Minibinder designs against a malvid ankyrin repeat-containing protein

Target, an ankyrin repeat-containing protein from malvids: MMVAAQIEDINLLYELIQNDLYVLQCIDDVPFFHTLLHVATSFGHIEFMIEMIKLKSTFAKKLNQAGFSPMHLSLQNDRTQTVLRLLRFDEDLVCVKGRDDLTPLYLVVQTRNIDLLIKLLKVCPEAIEHVTVRDETVFHLAVKNDMFEAFQVFVGWLIRSPNEFAQRWEKELLSWTDIDGNTVLHITTI

Starting minibinder: SSRRRALTPEEQEEEREIFRTYLGQSRELDRLGPDNMSEAELRERQRRLYQEFLRKVRAFYARVDQ

Folding the sequences together gives this model.
Amino acid sequence: MMVAAQIEDINLLYELIQNDLYVLQCIDDVPFFHTLLHVATSFGHIEFMIEMIKLKSTFAKKLNQAGFSPMHLSLQNDRTQTVLRLLRFDEDLVCVKGRDDLTPLYLVVQTRNIDLLIKLLKVCPEAIEHVTVRDETVFHLAVKNDMFEAFQVFVGWLIRSPNEFAQRWEKELLSWTDIDGNTVLHITTI
Amino acid sequence: SSRRRALTPEEQEEEREIFRTYLGQSRELDRLGPDNMSEAELRERQRRLYQEFLRKVRAFYARVDQ
């Protein structure tokens, strides 16, 4: 099955599972597994990905043994079109916590793809309140990595959002500290 | 040594004022800019505000950490 996902052979996929769909169901019982959807999204194989979502939609939130969902892998492999297709299926995928409590929103900051960042933030604004295992907000990450445009996206969201949640974050941003006790502004001096 | 000392209440207010000034300047430029300049010029002006904000923060912490 992994070879079928690697070469995007949908006919081979259906030949292999036609007599035993129970195999796909058994994977749901395994807490960490590198599924066929992980492989397809890593390679950017959109048609295979769509077929896997039809067969086992629960794989979209499954973490592999490294702690990454299909969307995490799509971002890590710079597969922008795969990310956009996963969003059409389920917008909550932006908020799935992976290894070190990293969400896809965190990973897109590292890609420096500002258009994609704006789209993910519009889809799941509550992801901005999530922090990494180091208690880092996306603001900490943007400053730490010297990412002016990402920082401006987050500031602009705070300024323009009528959302009560965004207004609360504006007041609290300066007091939030990472595990080293650094606020966002502290990090600008490092 | 791995953690910075706590800011005094006066220092906390100074830090907040640096940030509020930046947000106010950025908000005003964002409100007026589209009618008065290109998108590229607006982006460049926002970048300059951010750089000035960083200079003020760095100067603030240089004083606090002395």

All structures and outcomes here were computed predictions, and none was tested experimentally.

1. The first design changed binder arginine 47 to tyrosine and tyrosine 61 to glutamate, both in the second helix. Arg47 had rested against target Phe148, and Tyr61 against target His186 and Thr189. Considered together, the replacements tended to leave predicted binding alone, so the starting design remained the running best. Tyr47 still met Phe148, while Glu61 kept His186 but lost Thr189.

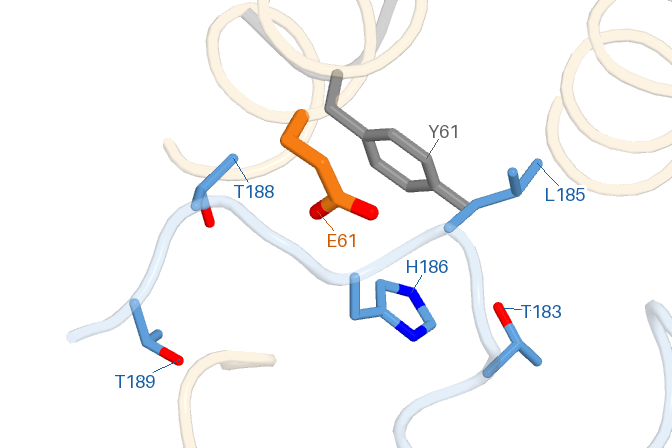
Binder tyrosine 61 (gray) to glutamate (orange), with target residues in blue, including Leu185, His186 and Thr189. In every panel, a dashed line is a polar contact in that particular model; only those that persist from model to model count as bonds in the text.

2. Binder arginine 58, in the second helix, was changed to lysine. It had hydrogen-bonded to the backbone of target Thr188 and touched Thr189. In terms of predicted binding, this design was about on par with the running best and was not kept. Lys58 retained only the Thr189 contact, suggesting that the hydrogen bond contributed little.

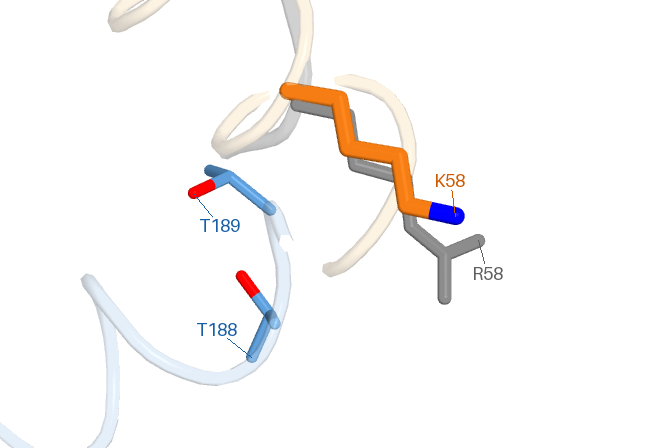
Binder arginine 58 to lysine, beside target Thr188 and Thr189.

3. This design changed binder arginine 27 to phenylalanine in the first helix and arginine 43 to histidine in the second. Arg27 had touched target Ile159 and formed a salt bridge with Glu170, while Arg43 had paired with target Glu149. The modelled affinity roughly equalled that of the running best, which stood. Phe27 kept Ile159, and His43 met target Phe148 and hydrogen-bonded to Glu149. Glu170 lost binder Leu23 but paired with binder Arg20, which may have compensated.

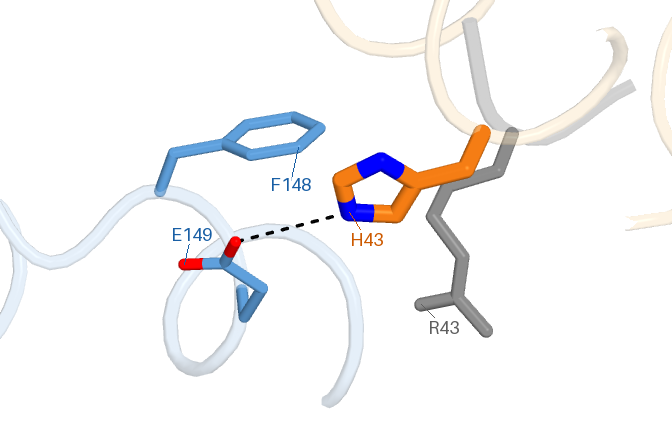
Binder arginine 43 to histidine, near target Phe148 and Glu149.

4. In the binder's N-terminal loop, serine 2 was changed to arginine. Ser2 had only grazed target Asp180. Predicted binding was essentially unaffected, and the replacement was dropped. Arg2 found no lasting partner, perhaps because the chain end was mobile, although binder Arg4 gained a hydrogen bond to target Asn182.

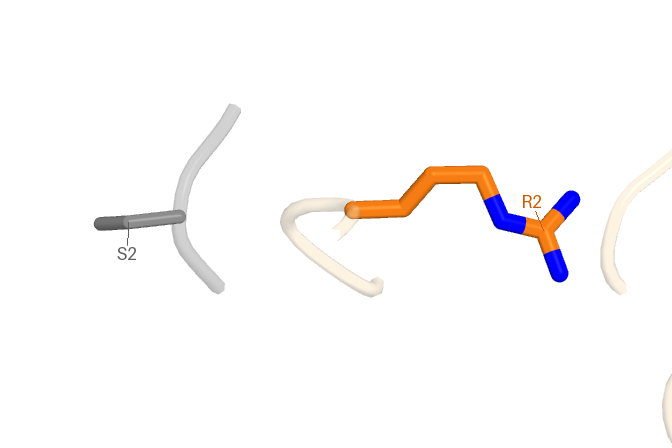
Binder serine 2 to arginine, with the old binder overlaid on the new pose and no target residue near enough to draw.

5. Binder arginine 47, which lay against target Phe148, was changed to alanine. Considered on its own, this tended to leave computed binding where it was, and Arg47 stayed. Ala47 still reached Phe148, binder Leu23 gained target Val155, and binder Tyr61 hydrogen-bonded to target His186. Position 47 apparently needed neither length nor charge.

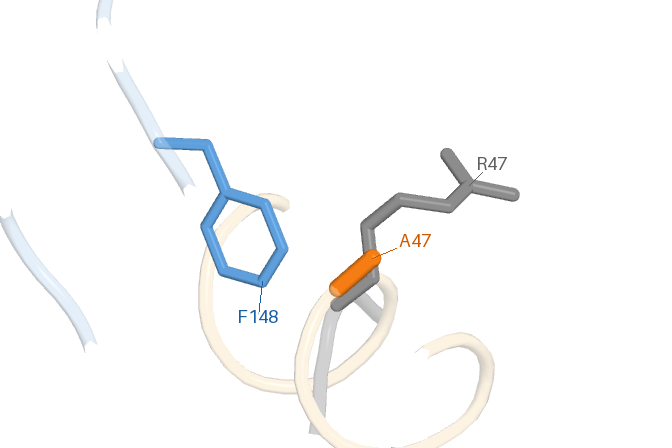
Binder arginine 47 to alanine, next to target Phe148.

6. In the binder's second helix, glutamine 46 was changed to leucine and tyrosine 61 to phenylalanine. Gln46 had brushed target Phe148 and Gln152, and Tyr61 had leaned on target His186 and Thr189. In terms of predicted binding, the design was superior and became the running best. Leu46 remained peripheral, but Phe61 added target Leu185 to the tyrosine's contacts, and binder Leu23 reached target Leu158. Losing the hydroxyl may have suited the ring to nonpolar Leu185, though neither replacement was tested alone.

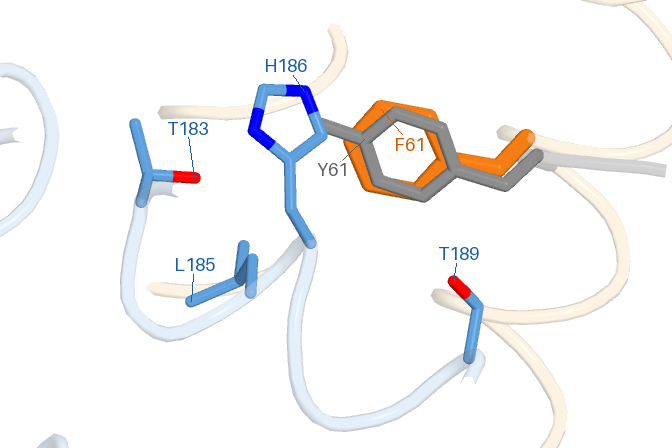
Binder tyrosine 61 to phenylalanine, among target Thr183, Leu185, His186 and Thr189.

7. Arginine 4 was changed to glutamine in the binder's loop. It had touched target His186 and hydrogen-bonded to Thr189. The expected affinity about matched that of the running best, so Arg4 was retained. Gln4 hydrogen-bonded to His186 instead, plausibly an even trade of polar contacts.

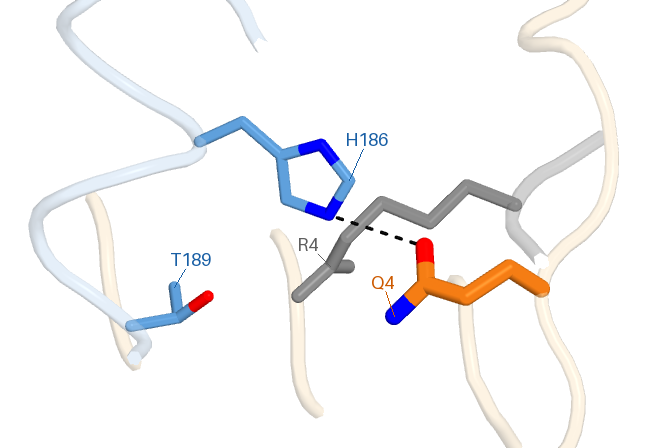
Binder arginine 4 to glutamine, near target His186 and Thr189.

8. This design changed binder arginine 27 to methionine and tyrosine 50 to aspartate. Arg27 had contacted target Ile159, while Tyr50, in the second helix, had sat against target Phe148 and Phe151. Predicted binding suffered severely, and the design was discarded. The binder could not be placed reliably, so no new contacts could be read. Putting a short, charged side chain against two phenylalanines was the likelier cause, but Met27 could not be cleared.

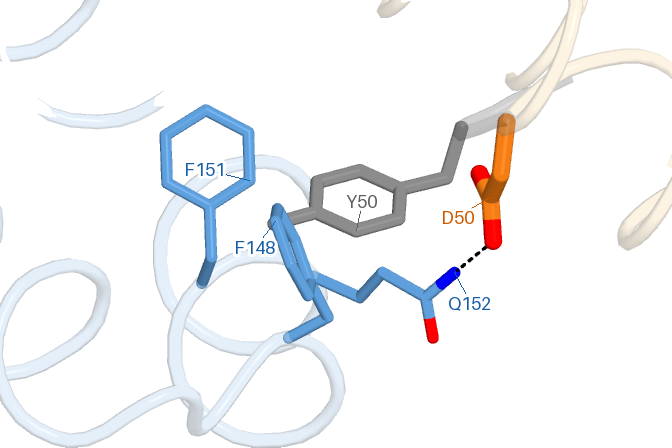
Binder tyrosine 50 to aspartate, with target Phe148, Phe151 and Gln152.

9. Binder tyrosine 22 was changed to isoleucine and tyrosine 50 to tryptophan. From the first helix, Tyr22 had touched target Phe151 and Val155 and hydrogen-bonded to Gln152. Tyr50 had covered target Phe148 and Phe151. Considered as a pair, the replacements greatly worsened modelled binding and were not kept. No dependable arrangement of the complex emerged. The aromatic packing around Phe151 may have been disrupted, though this design alone could not show which replacement mattered.

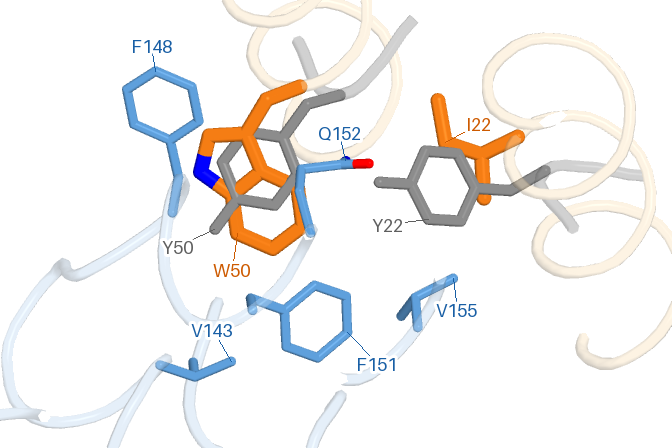
Binder tyrosine 22 to isoleucine and tyrosine 50 to tryptophan, with target Val143, Phe148, Phe151, Gln152 and Val155.

10. Binder arginine 20, a first-helix residue salt-bridged to target Glu170, was changed to methionine. In terms of binding the target, the design was predicted to be level with the running best, which stood. Met20 still touched Glu170 without the charge pairing, so that bridge seemed dispensable.

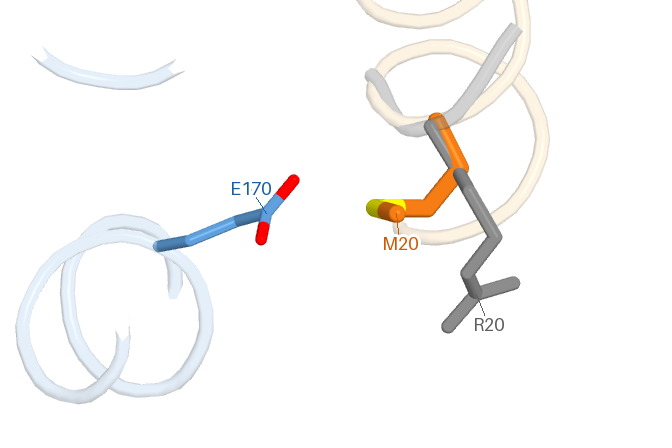
Binder arginine 20 to methionine, beside target Glu170.

11. This design changed binder phenylalanine 19 to tryptophan and leucine 46 to tryptophan. Phe19, in the first helix, had contacted target Glu170, Leu173, Leu174 and Leu185, whereas Leu46 had scarcely reached target Phe148 and Gln152. The predicted affinity exceeded that of the running best, and both replacements were carried forward. Trp19 kept Leu173 and Leu174 and exchanged its other partners for target Phe151, while Trp46 settled against Phe148 and Gln152. The larger rings probably covered more nonpolar surface, though their shares of the gain were not separated.

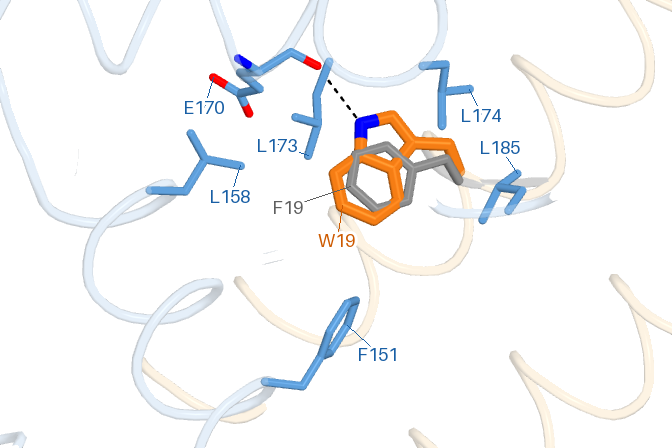
Binder phenylalanine 19 to tryptophan, among target residues including Phe151, Leu173 and Leu174.

12. Binder arginine 16, which lay on target Leu174 from the first helix, was changed to glutamine. Computed binding was little affected, and Arg16 stayed. Gln16 made the same contact, which presumably relied on side-chain carbons more than on charge.

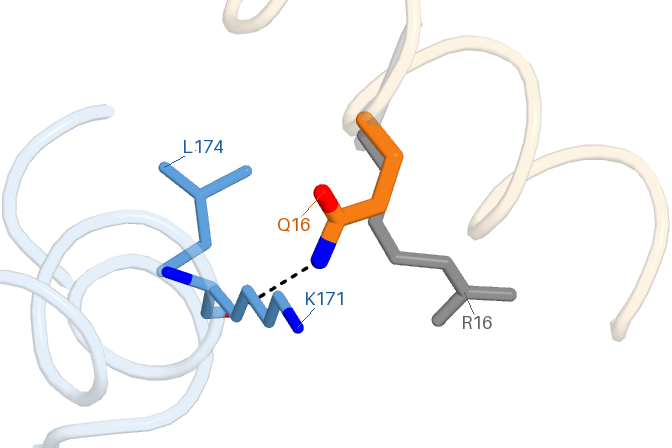
Binder arginine 16 to glutamine, near target Lys171 and Leu174.

13. In the binder's second helix, valine 57 was changed to glycine. Val57 had pressed against target Leu185. Considered alone, the replacement improved predicted binding, giving a new running best. Gly57 only skimmed target Leu185, Thr188 and Thr189, but binder Ile18, Trp19 and Arg58 gained packing against target Leu185, Val184 and Thr188, respectively. Although glycine usually destabilizes helices, removing the branched side chain may have let the surrounding residues draw closer to the target.

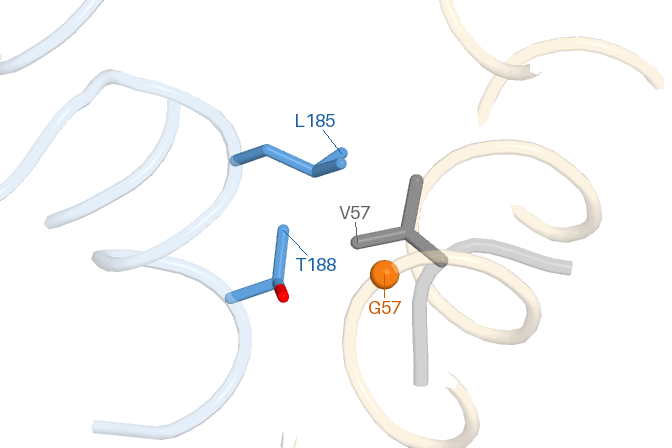
Binder valine 57 to glycine, beside target Leu185 and Thr188.

14. Binder arginine 47 was changed to tryptophan and tyrosine 50 to tryptophan. Both had touched target Phe148, and Tyr50 also target Phe151. The modelled affinity approximately equalled that of the running best, and neither replacement was adopted. Those contacts persisted, and Trp50 added target Val143. Position 50 thus appeared to accept another large aromatic, pointing to the loss of Tyr22 in design 9, although the surrounding sequence differed.

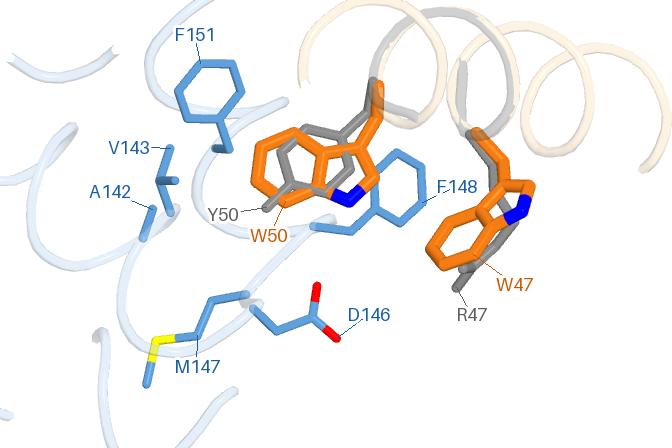
Binder arginine 47 to tryptophan and tyrosine 50 to tryptophan, with target residues including Val143, Phe148 and Phe151.

15. This design changed binder tryptophan 19 to isoleucine and tyrosine 50 to tryptophan. Trp19 had spanned target Phe151, Leu173, Leu174 and Val184, and Tyr50 target Phe148 and Phe151. Predicted binding suffered, and the running best stood. Ile19 reached only Leu174, while Trp50 again added target Val143. Binder Leu23 gained Leu174, and binder Arg58 lost its packing against target Thr188. Since Trp50 had been tolerated in design 14, the smaller side chain at 19 was the probable cause.

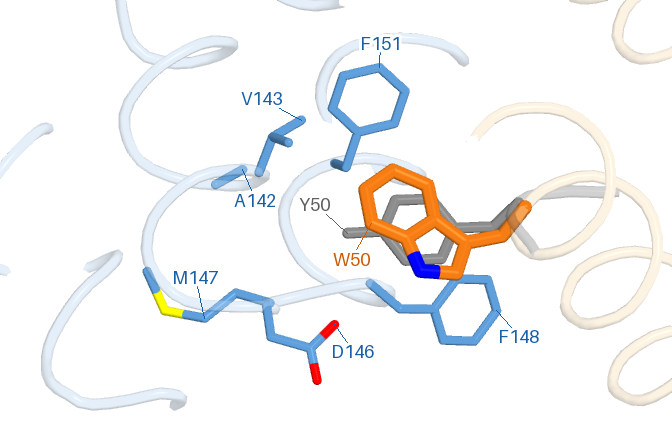
Binder tyrosine 50 to tryptophan, with target residues including Val143, Phe148 and Phe151.

16. Binder glutamate 15, in the first helix, was changed to aspartate and arginine 58 to alanine. Glu15 had hydrogen-bonded to target Thr183 and touched Leu185, while Arg58 had held target Thr188 through packing and hydrogen bonds. Considered together, these tended to leave expected binding alone and were not kept. Asp15 retained both partners, and Ala58 still bonded to Thr188 through its own backbone, perhaps making the side chain unnecessary. Binder Arg3 and Arg4 also gained hydrogen bonds to the target backbone at Ile179 and Asp180.

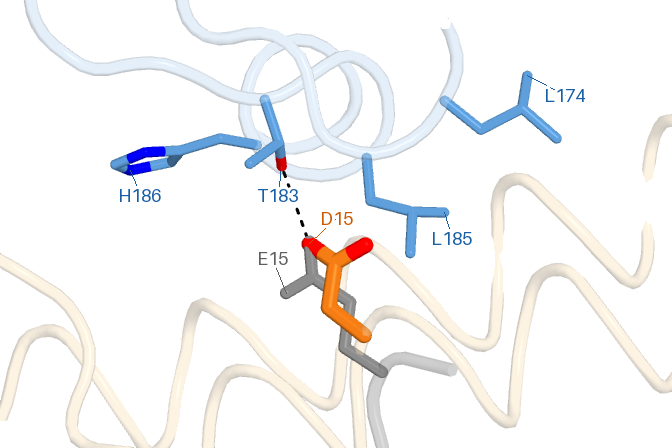
Binder glutamate 15 to aspartate, near target Leu174, Thr183, Leu185 and His186.

The best overall was design 13: SSRRRALTPEEQEEEREIWRTYLGQSRELDRLGPDNMSEAELRERWRRLYQEFLRKGRAFFARVDQ

It differed from the start by Trp19, Trp46, Gly57 and Phe61 and was predicted to bind far better, although its modelled interface carried only moderate confidence.

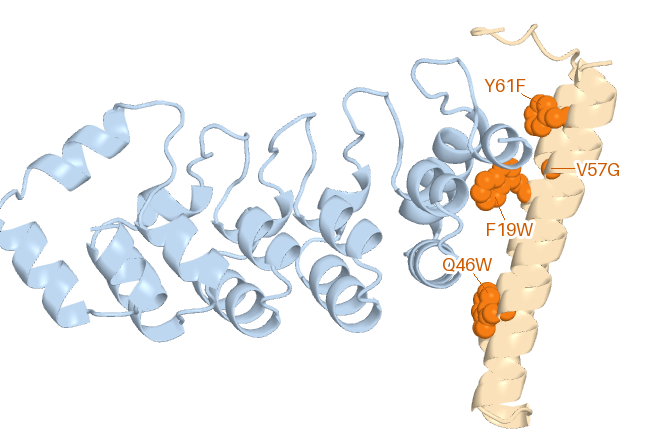
The final complex, with the target pale blue, the binder pale orange and the side chains that differ from the start as orange spheres.

The predictions favored large aromatic side chains over the target's nonpolar surface. Binder Trp19, Tyr22, Tyr50 and Phe53 gathered around target Phe151, with Trp19 extending to target Leu173, Leu174 and Val184, and Trp46 joining Tyr50 on target Phe148. Near target Leu185, they favored glycine at binder position 57, with Ile18 and Phe61 supplying packing. Only Gly57 earned its gain alone, since Trp19, Trp46 and Phe61 arrived in paired replacements, and Phe53 was never varied.

The polar contacts were more forgiving, as the replacements tried at binder positions 4, 15, 16, 20, 43, 47 and 58 made little predicted difference. The predictions disfavored designs that traded a central aromatic for something smaller or charged: isoleucine at 19 or 22, or aspartate at 50, each tested alongside a second replacement.